# Designing a nanobody against methylated-DNA--[protein]-cysteine S-methyltransferase

The target is methylated-DNA--[protein]-cysteine S-methyltransferase from Pseudomonadota.

Target sequence: MKKTDQQCDVVFSTDLATIGLRFAGSKLIRVKYLDKQSAERALKTSQKAPPGKIAEAVKTKIEKYLEPGSKSKSIKVDVLLNVTPFQGEVLKQLQEIPYGETRSYGEIAKILKTSARAVGNACRNNPVPIIIPCHRVVAASGIGGYDGAKSGELLTIKRKLLMREGVSL

Starting nanobody, numbered sequentially along the chain: QVQLQESGGGLVQPGGSLRLSCIASGRTFSIDAMGWFRQVPGKERTFVSGIFTGNDDTYYVNSVKGRFTISRDRAKNTVYLQMNSLKPEDTAVYYCAALLSDLRGMYWGQGTQVTVSS

The predicted pose of the binder on its target:
């Protein structure tokens, strides 16, 4: 369990965050926001095996997409998701949220005939944030949590993403 | 409810400078971020710069880095955009925006016109 969660094939910093990527073959399987300590550990491990051409290309796509003035409204990366059928349905709904828009956990829950808590859990366990835009899901009474956190650096990342997108009320 | 009031727009020659101001007023909501967007007629409003109230971290679109500086005065609930080395491409309506911690989305000002031409 913890072995695979700590390994990253590529680690890089952006204005938004320090990001780790993990691949299975040519397909992206994990995007992680790294704190300072995790970034140092992951960087040390990944320097022994430089990224291949596909990993470098995906890194570049993410870097360009996350540039603060980027006009790109979407990002397409080949992903491999090992998720439950229910989580897959939630992630599909997230992919339909346009750039600059948000949905509530309750709205998605109505569509999928489930609870807002279940949708929230699926969003927290999104293996590829940024690529699948879980940051666009908010609580009915505010911005909500992000990547399992309600405050701190991860919520700051959600705020930056929403701010740059100019989200509508 | 938050109200945003912009000022400082105008006509300026290429290479000139302008300073935009935006005052936030209204209820005592926590503002997570303030910033500036701009809109050219017939096009979508696009992000220019932002400042985050927790740590004063700043954010700029690449086309304005080194030329524009965002800052704020905490005591006055005011955000500024100092615009130097202005180009005709900077011509737009500039909107102040605020992201509130308790609400989904952004509040917007009325806009102020910036025109850069000979």
């Amino acid at each position: 369990m913890k072995k695979t969660d700590q390994q990253c094939d590529v680690v890089f910093s952006t204005d938004l965050a320090t990001i780790g990527l993990r691949f299975a073959g040519s397909k992206l399987i994990r995007v992680k926001y790294l704190d300072k300590q995790s970034a140092e550990r992951a960087l040390k491990t990944s320097q022994k095996a430089p990224p291949g051409k596909i990993a470098e290309a995906v890194k570049t796509k993410i870097e360009k997409y996350l540039e603060p003035g980027s006009k790109s409204k979407s990002i397409k990366v080949d992903v491999l998701l090992n998720v439950t059928p229910f989580q897959g349905e939630v992630l599909k709904q997230l992919q339909e949220i346009p750039y600059g828009e948000t949905r509530s956990y309750g709205e998605i829950a109505k569509i999928l005939k489930t609870s807002a808590r279940a949708v929230g859990n699926a969003c927290r366990n999104n293996p590829v944030p940024i690529i699948i835009p879980c940051h666009r899901v908010v609580a009915a009474s505010g911005i909500g949590g992000y990547d399992g956190a309600k405050s701190g650096e991860l919520l700051t990342i959600k705020r930056k993403l929403l701010m740059r997108e100019g989200v509508s009320l | 409810q938050v109200q945003l009031q912009e000022s400082g727009g105008g006509l300026v020659q290429p290479g000139g400078s302008l300073r935009l101001s935006c005052i936030a007023s209204g209820r005592t909501f926590s503002i997570d971020a303030m910033g500036w967007f701009r809109q050219v007629p017939g096009k979508e409003r696009t992000f220019v710069s932002g400042i985050f109230t927790g740590n004063d971290d700043t954010y700029y679109v690449n086309s304005v880095k080194g030329r524009f500086t965002i800052s704020r005065d905490r005591a006055k609930n005011t955000v500024y955009l100092q615009m130097n080395s202005l180009k005709p491409e900077d011509t737009a309506v500039y909107y102040c925006a605020a992201l509130l911690s308790d609400l989904r989305g952004m509040y917007w000002g009325q806009g102020t016109q910036v025109t850069v031409s000979s």

All structures and binding effects here are predicted by computation, not measured in a lab.

## CDR1, CDR2 and the target's Arg159 and Lys160

The first trial changes Phe52 to Leu in CDR2, and predicted binding is improved. Phe lies against the target's Arg159, Lys160 and Met163, whereas Leu meets Thr156 and Lys160. The smaller side chain may let its neighbours settle closer, since the binder's Asp57 now packs against Lys160 and its Tyr59 reaches Met163. This becomes the parent sequence.

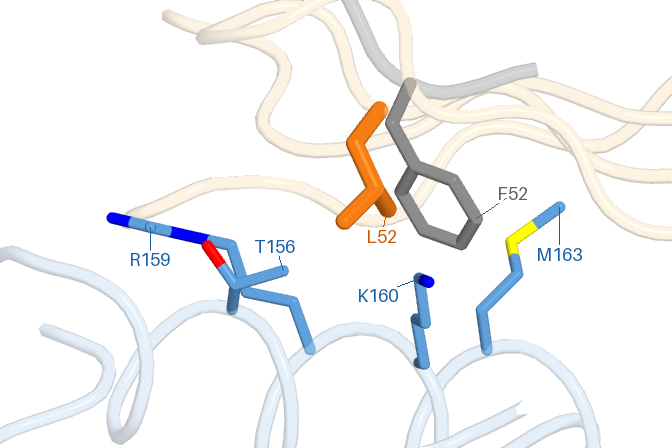
Phe52 to Leu, with the old side chain in gray, the new one in orange and the target's Thr156, Arg159, Lys160 and Met163 in blue. These views use one predicted model apiece and draw its polar contacts as dashes; the text follows the consensus of the predictions, so the two can differ.

Changing Asp57 to Thr in CDR2 and Gly105 to Leu in CDR3 greatly reduces predicted binding. No reliable complex emerges. Thr cannot keep Asp57's salt bridge to the target's Lys160, and Leu adds bulk where Gly only grazes the target's Val167, Ser168 and Leu169. Either could be responsible.

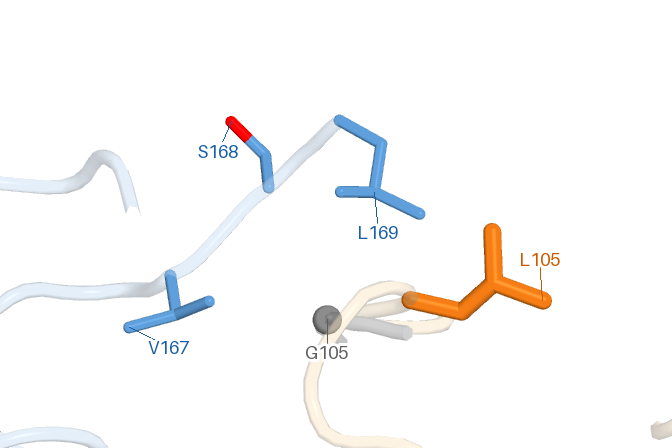
Gly105 to Leu beside the target's Val167, Ser168 and Leu169.

With Asp32 to Ala in CDR1 and Arg104 to Leu in CDR3, predicted binding is sharply reduced, and the docking is uncertain. Ala gives up both packing and a salt bridge with the target's Arg159. Arg104 only brushes the target's Leu169, but the paired replacements cannot be judged separately.

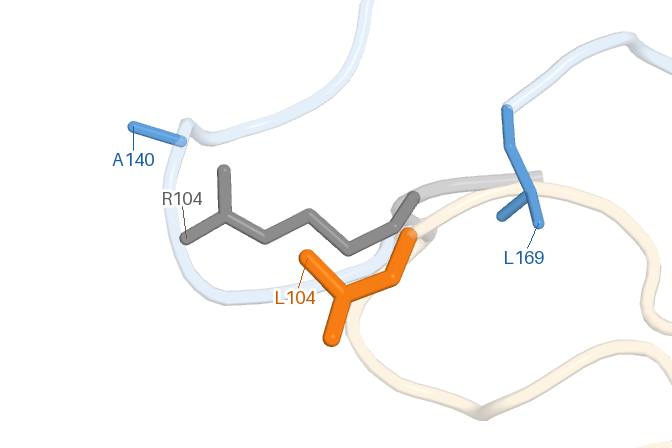
Arg104 to Leu, overlaid on the parent's pose near the target's Ala140 and Leu169.

Asp32 to Glu alone leaves predicted binding essentially unchanged. The longer acid keeps the packing and salt bridge with the target's Arg159, although a backbone hydrogen bond between the binder's Ser101 and the target's Ile143 disappears. The parent sequence keeps Asp.

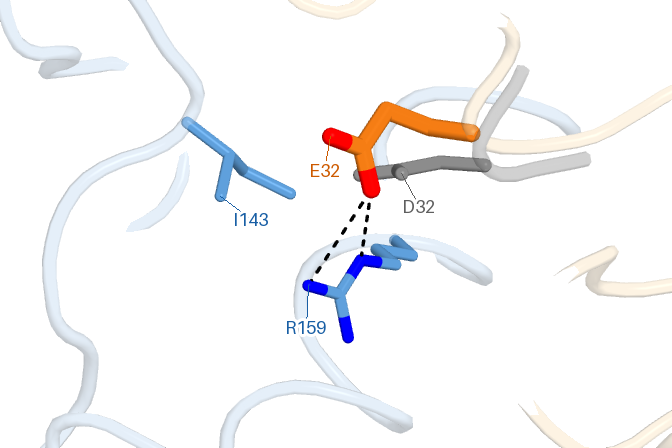
Asp32 to Glu with the target's Arg159 and Ile143.

## The surface around the target's Met163

Next comes Leu99 to Gly in CDR3, and predicted binding is greatly reduced. Leu rests on the target's Met163, while the Gly variant has no dependable pose. Removing the side chain probably empties a hydrophobic contact and loosens the loop.

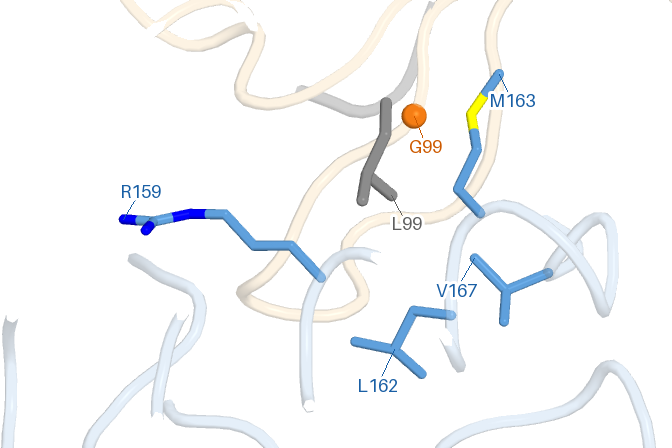
Leu99 to Gly, overlaid on the parent's pose by the target's Arg159, Leu162, Met163 and Val167.

For Leu52 to Asn with Tyr59 to Phe, both in CDR2, predicted binding is strongly reduced. The model cannot place this binder with confidence. Asn puts a polar amide where Leu meets the target's Thr156 and Lys160, and Phe removes the hydroxyl from a ring lying on Lys160 and Met163. Lost hydrophobic packing at 52 is plausible but not isolated.

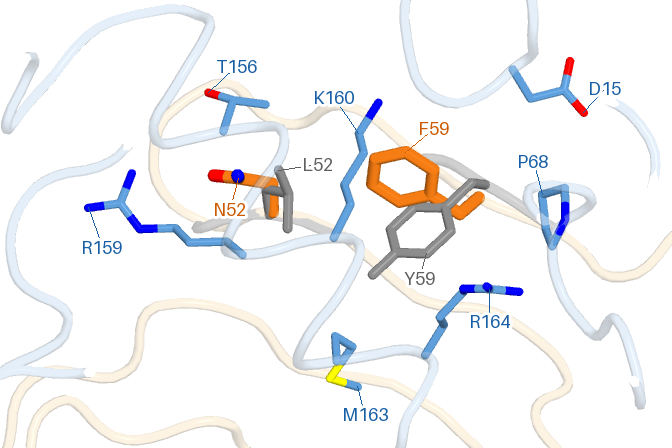
Leu52 to Asn and Tyr59 to Phe, overlaid on the parent's pose near the target's Thr156, Lys160 and Met163.

A CDR3 trial combines Asp102 to Asn, Leu103 to Trp and Met106 to Tyr. Predicted binding is reduced by a wide margin, with no convincing complex. Asp102 hardly meets the target, but Leu103 sits against its Val138, Gly142 and Ile143, and Met106 covers its Met163, Gly166 and Val167. Large aromatic rings may crowd these sites.

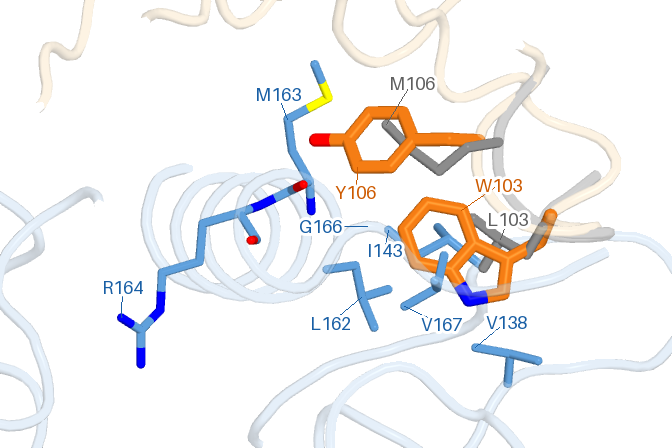
Leu103 to Trp and Met106 to Tyr, overlaid on the parent's pose around the target's Val138, Ile143, Met163 and Val167.

Leu99 to Ile plus Tyr107 to Ile, also in CDR3, leaves predicted binding much reduced and the pose unresolved. Ile is hydrophobic but branches nearer the backbone, so it may fit the target's Met163 less well than Leu99. Tyr107 has no consistent target contact here, though it could support the loop.

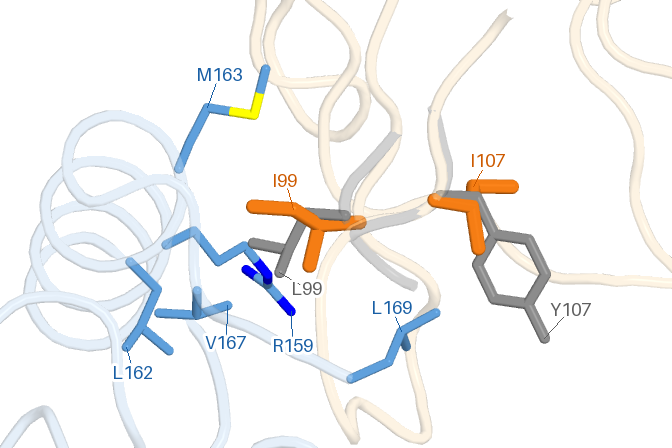
Leu99 to Ile and Tyr107 to Ile, overlaid on the parent's pose near the target's Met163, Val167 and Leu169.

## Charged contacts and the CDR3 edge

When Asp57 goes to Glu and Arg104 to Lys, predicted binding is reduced. Glu keeps the salt bridge to the target's Lys160, and Lys104 gains a backbone hydrogen bond with the target's Leu169, while the binder's Ser101 loses its bond to Ile143. These contacts do not clearly explain the decline, but preserving charge is not enough.

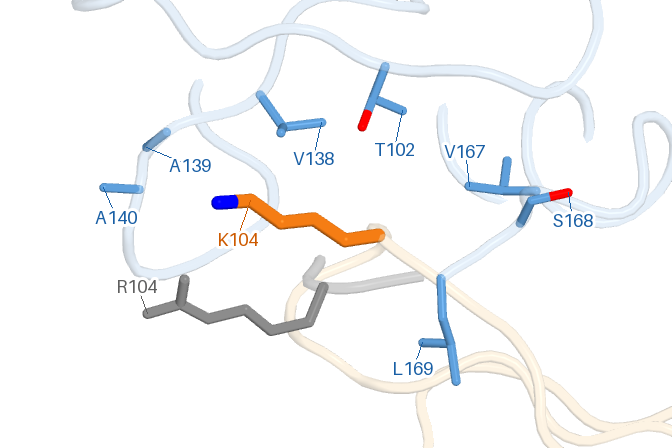
Arg104 to Lys near the target's Val138, Ala140 and Leu169.

Leu52 to Glu, Thr53 to Ser and Met106 to Leu together greatly reduce predicted binding. Glu52 forms a salt bridge with the target's Arg159, but both it and the binder's Asp57 lose packing against Lys160. The binder's Ala33 also leaves Met163, and the Ser101 bond is lost. Position 53 makes no stable contact either way, and Leu106 keeps Met's contacts. Putting a charge at 52 is therefore a likely, though unproven, cause.

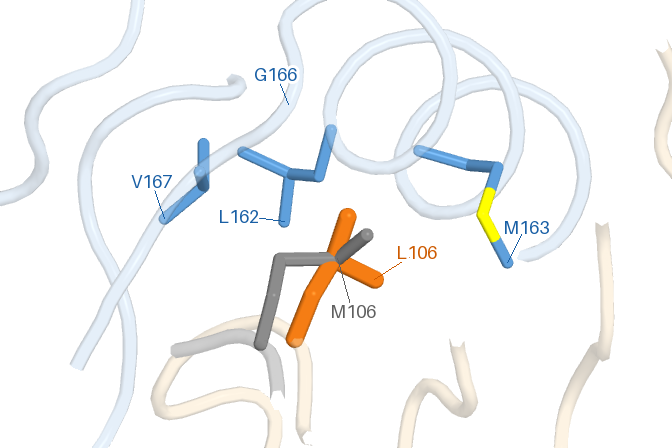
Met106 to Leu against the target's Leu162, Met163, Gly166 and Val167.

After Leu99 to Asp, predicted binding is severely reduced. No trustworthy pose remains. A carboxylate is a poor partner for the target's nonpolar Met163, and together with the Gly result this suggests that position 99 needs hydrophobic bulk.

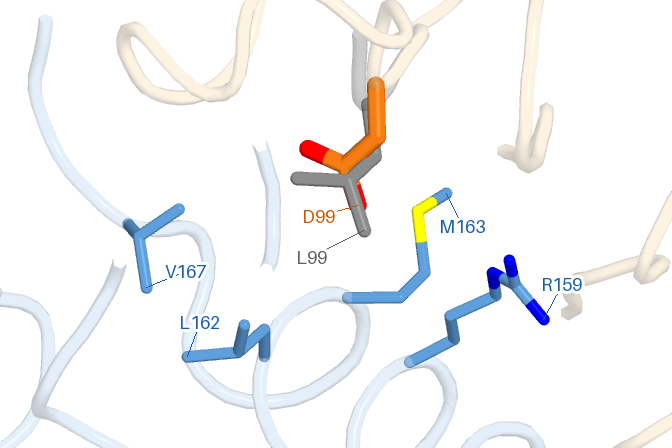
Leu99 to Asp, overlaid on the parent's pose by the target's Arg159, Leu162, Met163 and Val167.

## The target's helix and neighbouring loops

Pairing Phe29 to Ser in CDR1 with Met106 to Leu improves predicted binding. Neither residue at 29 holds a target contact. Leu106 preserves the packing on the target's Met163, Gly166 and Val167 and the backbone hydrogen bond to Val167. The binder's Phe47 gains contact with Met163, and its Leu103 with Lys158 and Leu162, perhaps offsetting the same Ala33, Asp57 and Ser101 losses seen earlier. Credit cannot be divided, and both replacements enter the parent sequence.

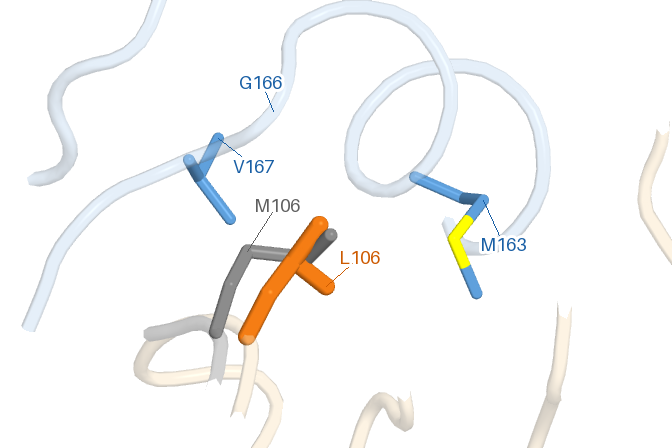
Met106 to Leu against the target's Met163, Gly166 and Val167.

With Asp32 to Leu and Leu103 to Arg, predicted binding is heavily reduced, and the binder's placement is unreliable. Leu32 cannot form a salt bridge with the target's Arg159. The binder's Arg103 brings positive charge to a spot where Leu packs against the target's Val138, Lys158 and Leu162, which may be unfavourable in this parent.

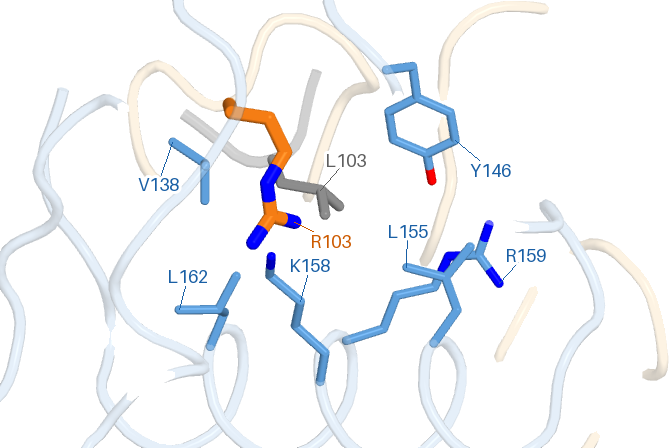
Leu103 to Arg, overlaid on the parent's pose among the target's Val138, Lys158, Arg159 and Leu162.

The next trial takes Ala33 to Ile in CDR1 and Tyr59 to Met in CDR2, and predicted binding is improved. Ala scarcely reaches the target's Met163, whereas Ile packs against both it and Arg159, plausibly filling spare room. Met59 keeps Tyr's contacts with the target's Lys160 and Arg164 but leaves Met163. A salt bridge from the binder's Lys65 to the target's Asp15 also goes. The pair is carried forward.

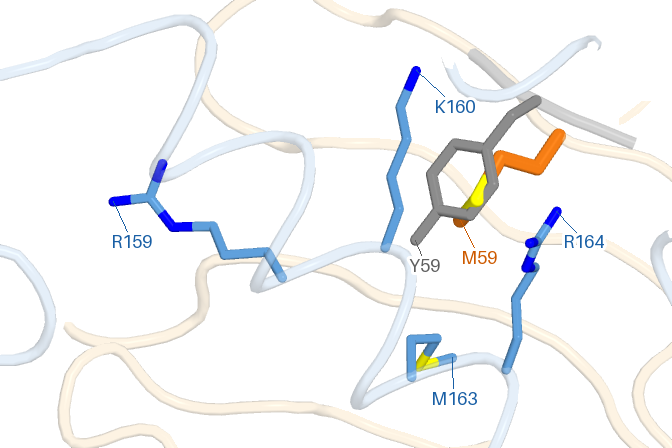
Tyr59 to Met with the target's Arg159, Lys160, Met163 and Arg164.

Asp32 to Leu and Leu103 to Arg now come with Leu100 to Ala in CDR3, and predicted binding is improved. Leu32 packs on the target's Arg159 without a salt bridge. The binder's Arg103 leaves Leu's old site, packs against the target's Leu169 and makes a backbone hydrogen bond with Ile143. Ala100 just grazes Ile143, where Leu had no lasting target contact.

CDR3 appears to resettle: Leu99 meets the target's Ile143, and Ser101 bonds to the backbone of Ile143 and Gly144, although the binder's Leu52, Arg104 and Tyr107 each give up an interaction. Ala100 may permit this shift, but Ile33 and Met59 are also new since the earlier Leu32 and Arg103 trial. All three replacements are kept.

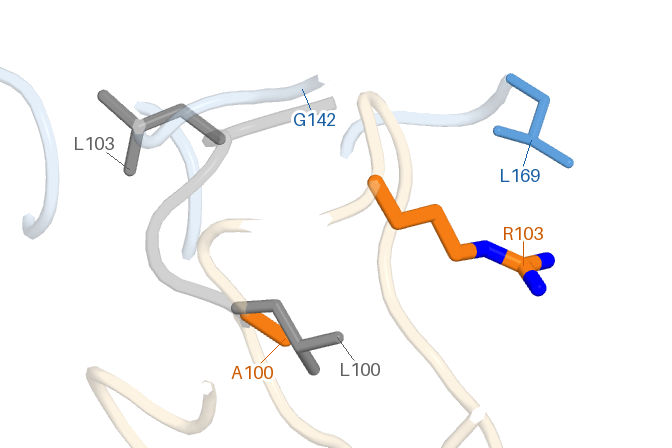
Leu103 to Arg and Leu100 to Ala near the target's Gly142 and Leu169, with the old binder overlaid on the new pose.

## What the target wants from a binder

That last design is the best overall, with a confidently modelled interface and predicted binding greatly improved over the start.

Final sequence: QVQLQESGGGLVQPGGSLRLSCIASGRTSSILIMGWFRQVPGKERTFVSGILTGNDDTMYVNSVKGRFTISRDRAKNTVYLQMNSLKPEDTAVYYCAALASDRRGLYWGQGTQVTVSS

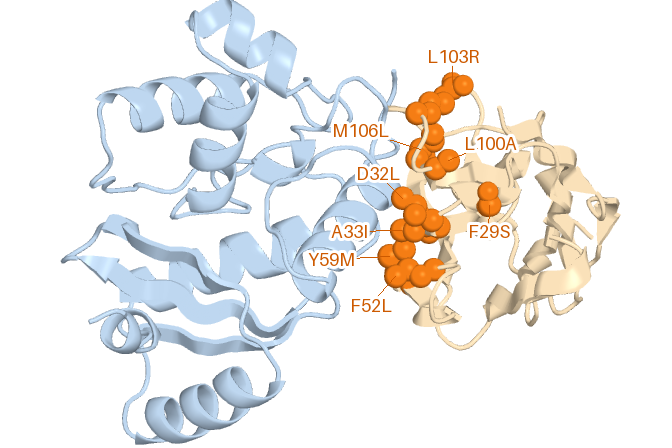
The final complex, with the target in pale blue, the binder in pale orange and side chains that differ from the start as orange spheres.

The predictions favor nonpolar cover for the target's Arg159, Lys160 and Met163, where the long basic side chains offer hydrocarbon surface as well as charge. The binder supplies it with Leu32, Ile33, Leu52, Met59, Leu99 and Leu106, supported by framework Phe37 on Met163 and Phe47 on Arg164.

The modelled salt bridges join the binder's Asp57, Glu44 and Arg104 to the target's Lys160, Lys73 and Glu107, respectively. An acid at binder position 32 is dispensable in the final context. The predictions also favor a CDR3 that can pair its backbone with the target's Ile143 and Gly144 through Ser101 and Arg103, and with Val167 through Leu106.

The clearest things to avoid are Gly or Asp at binder position 99. Polar residues at 52, aromatics at 103 and 106, and replacements of Asp57 or Arg104 also fare poorly in the predictions, though only tested in combination. Leu32 and Arg103 are favored only alongside Ile33, Met59 and Ala100, so treat those as a set.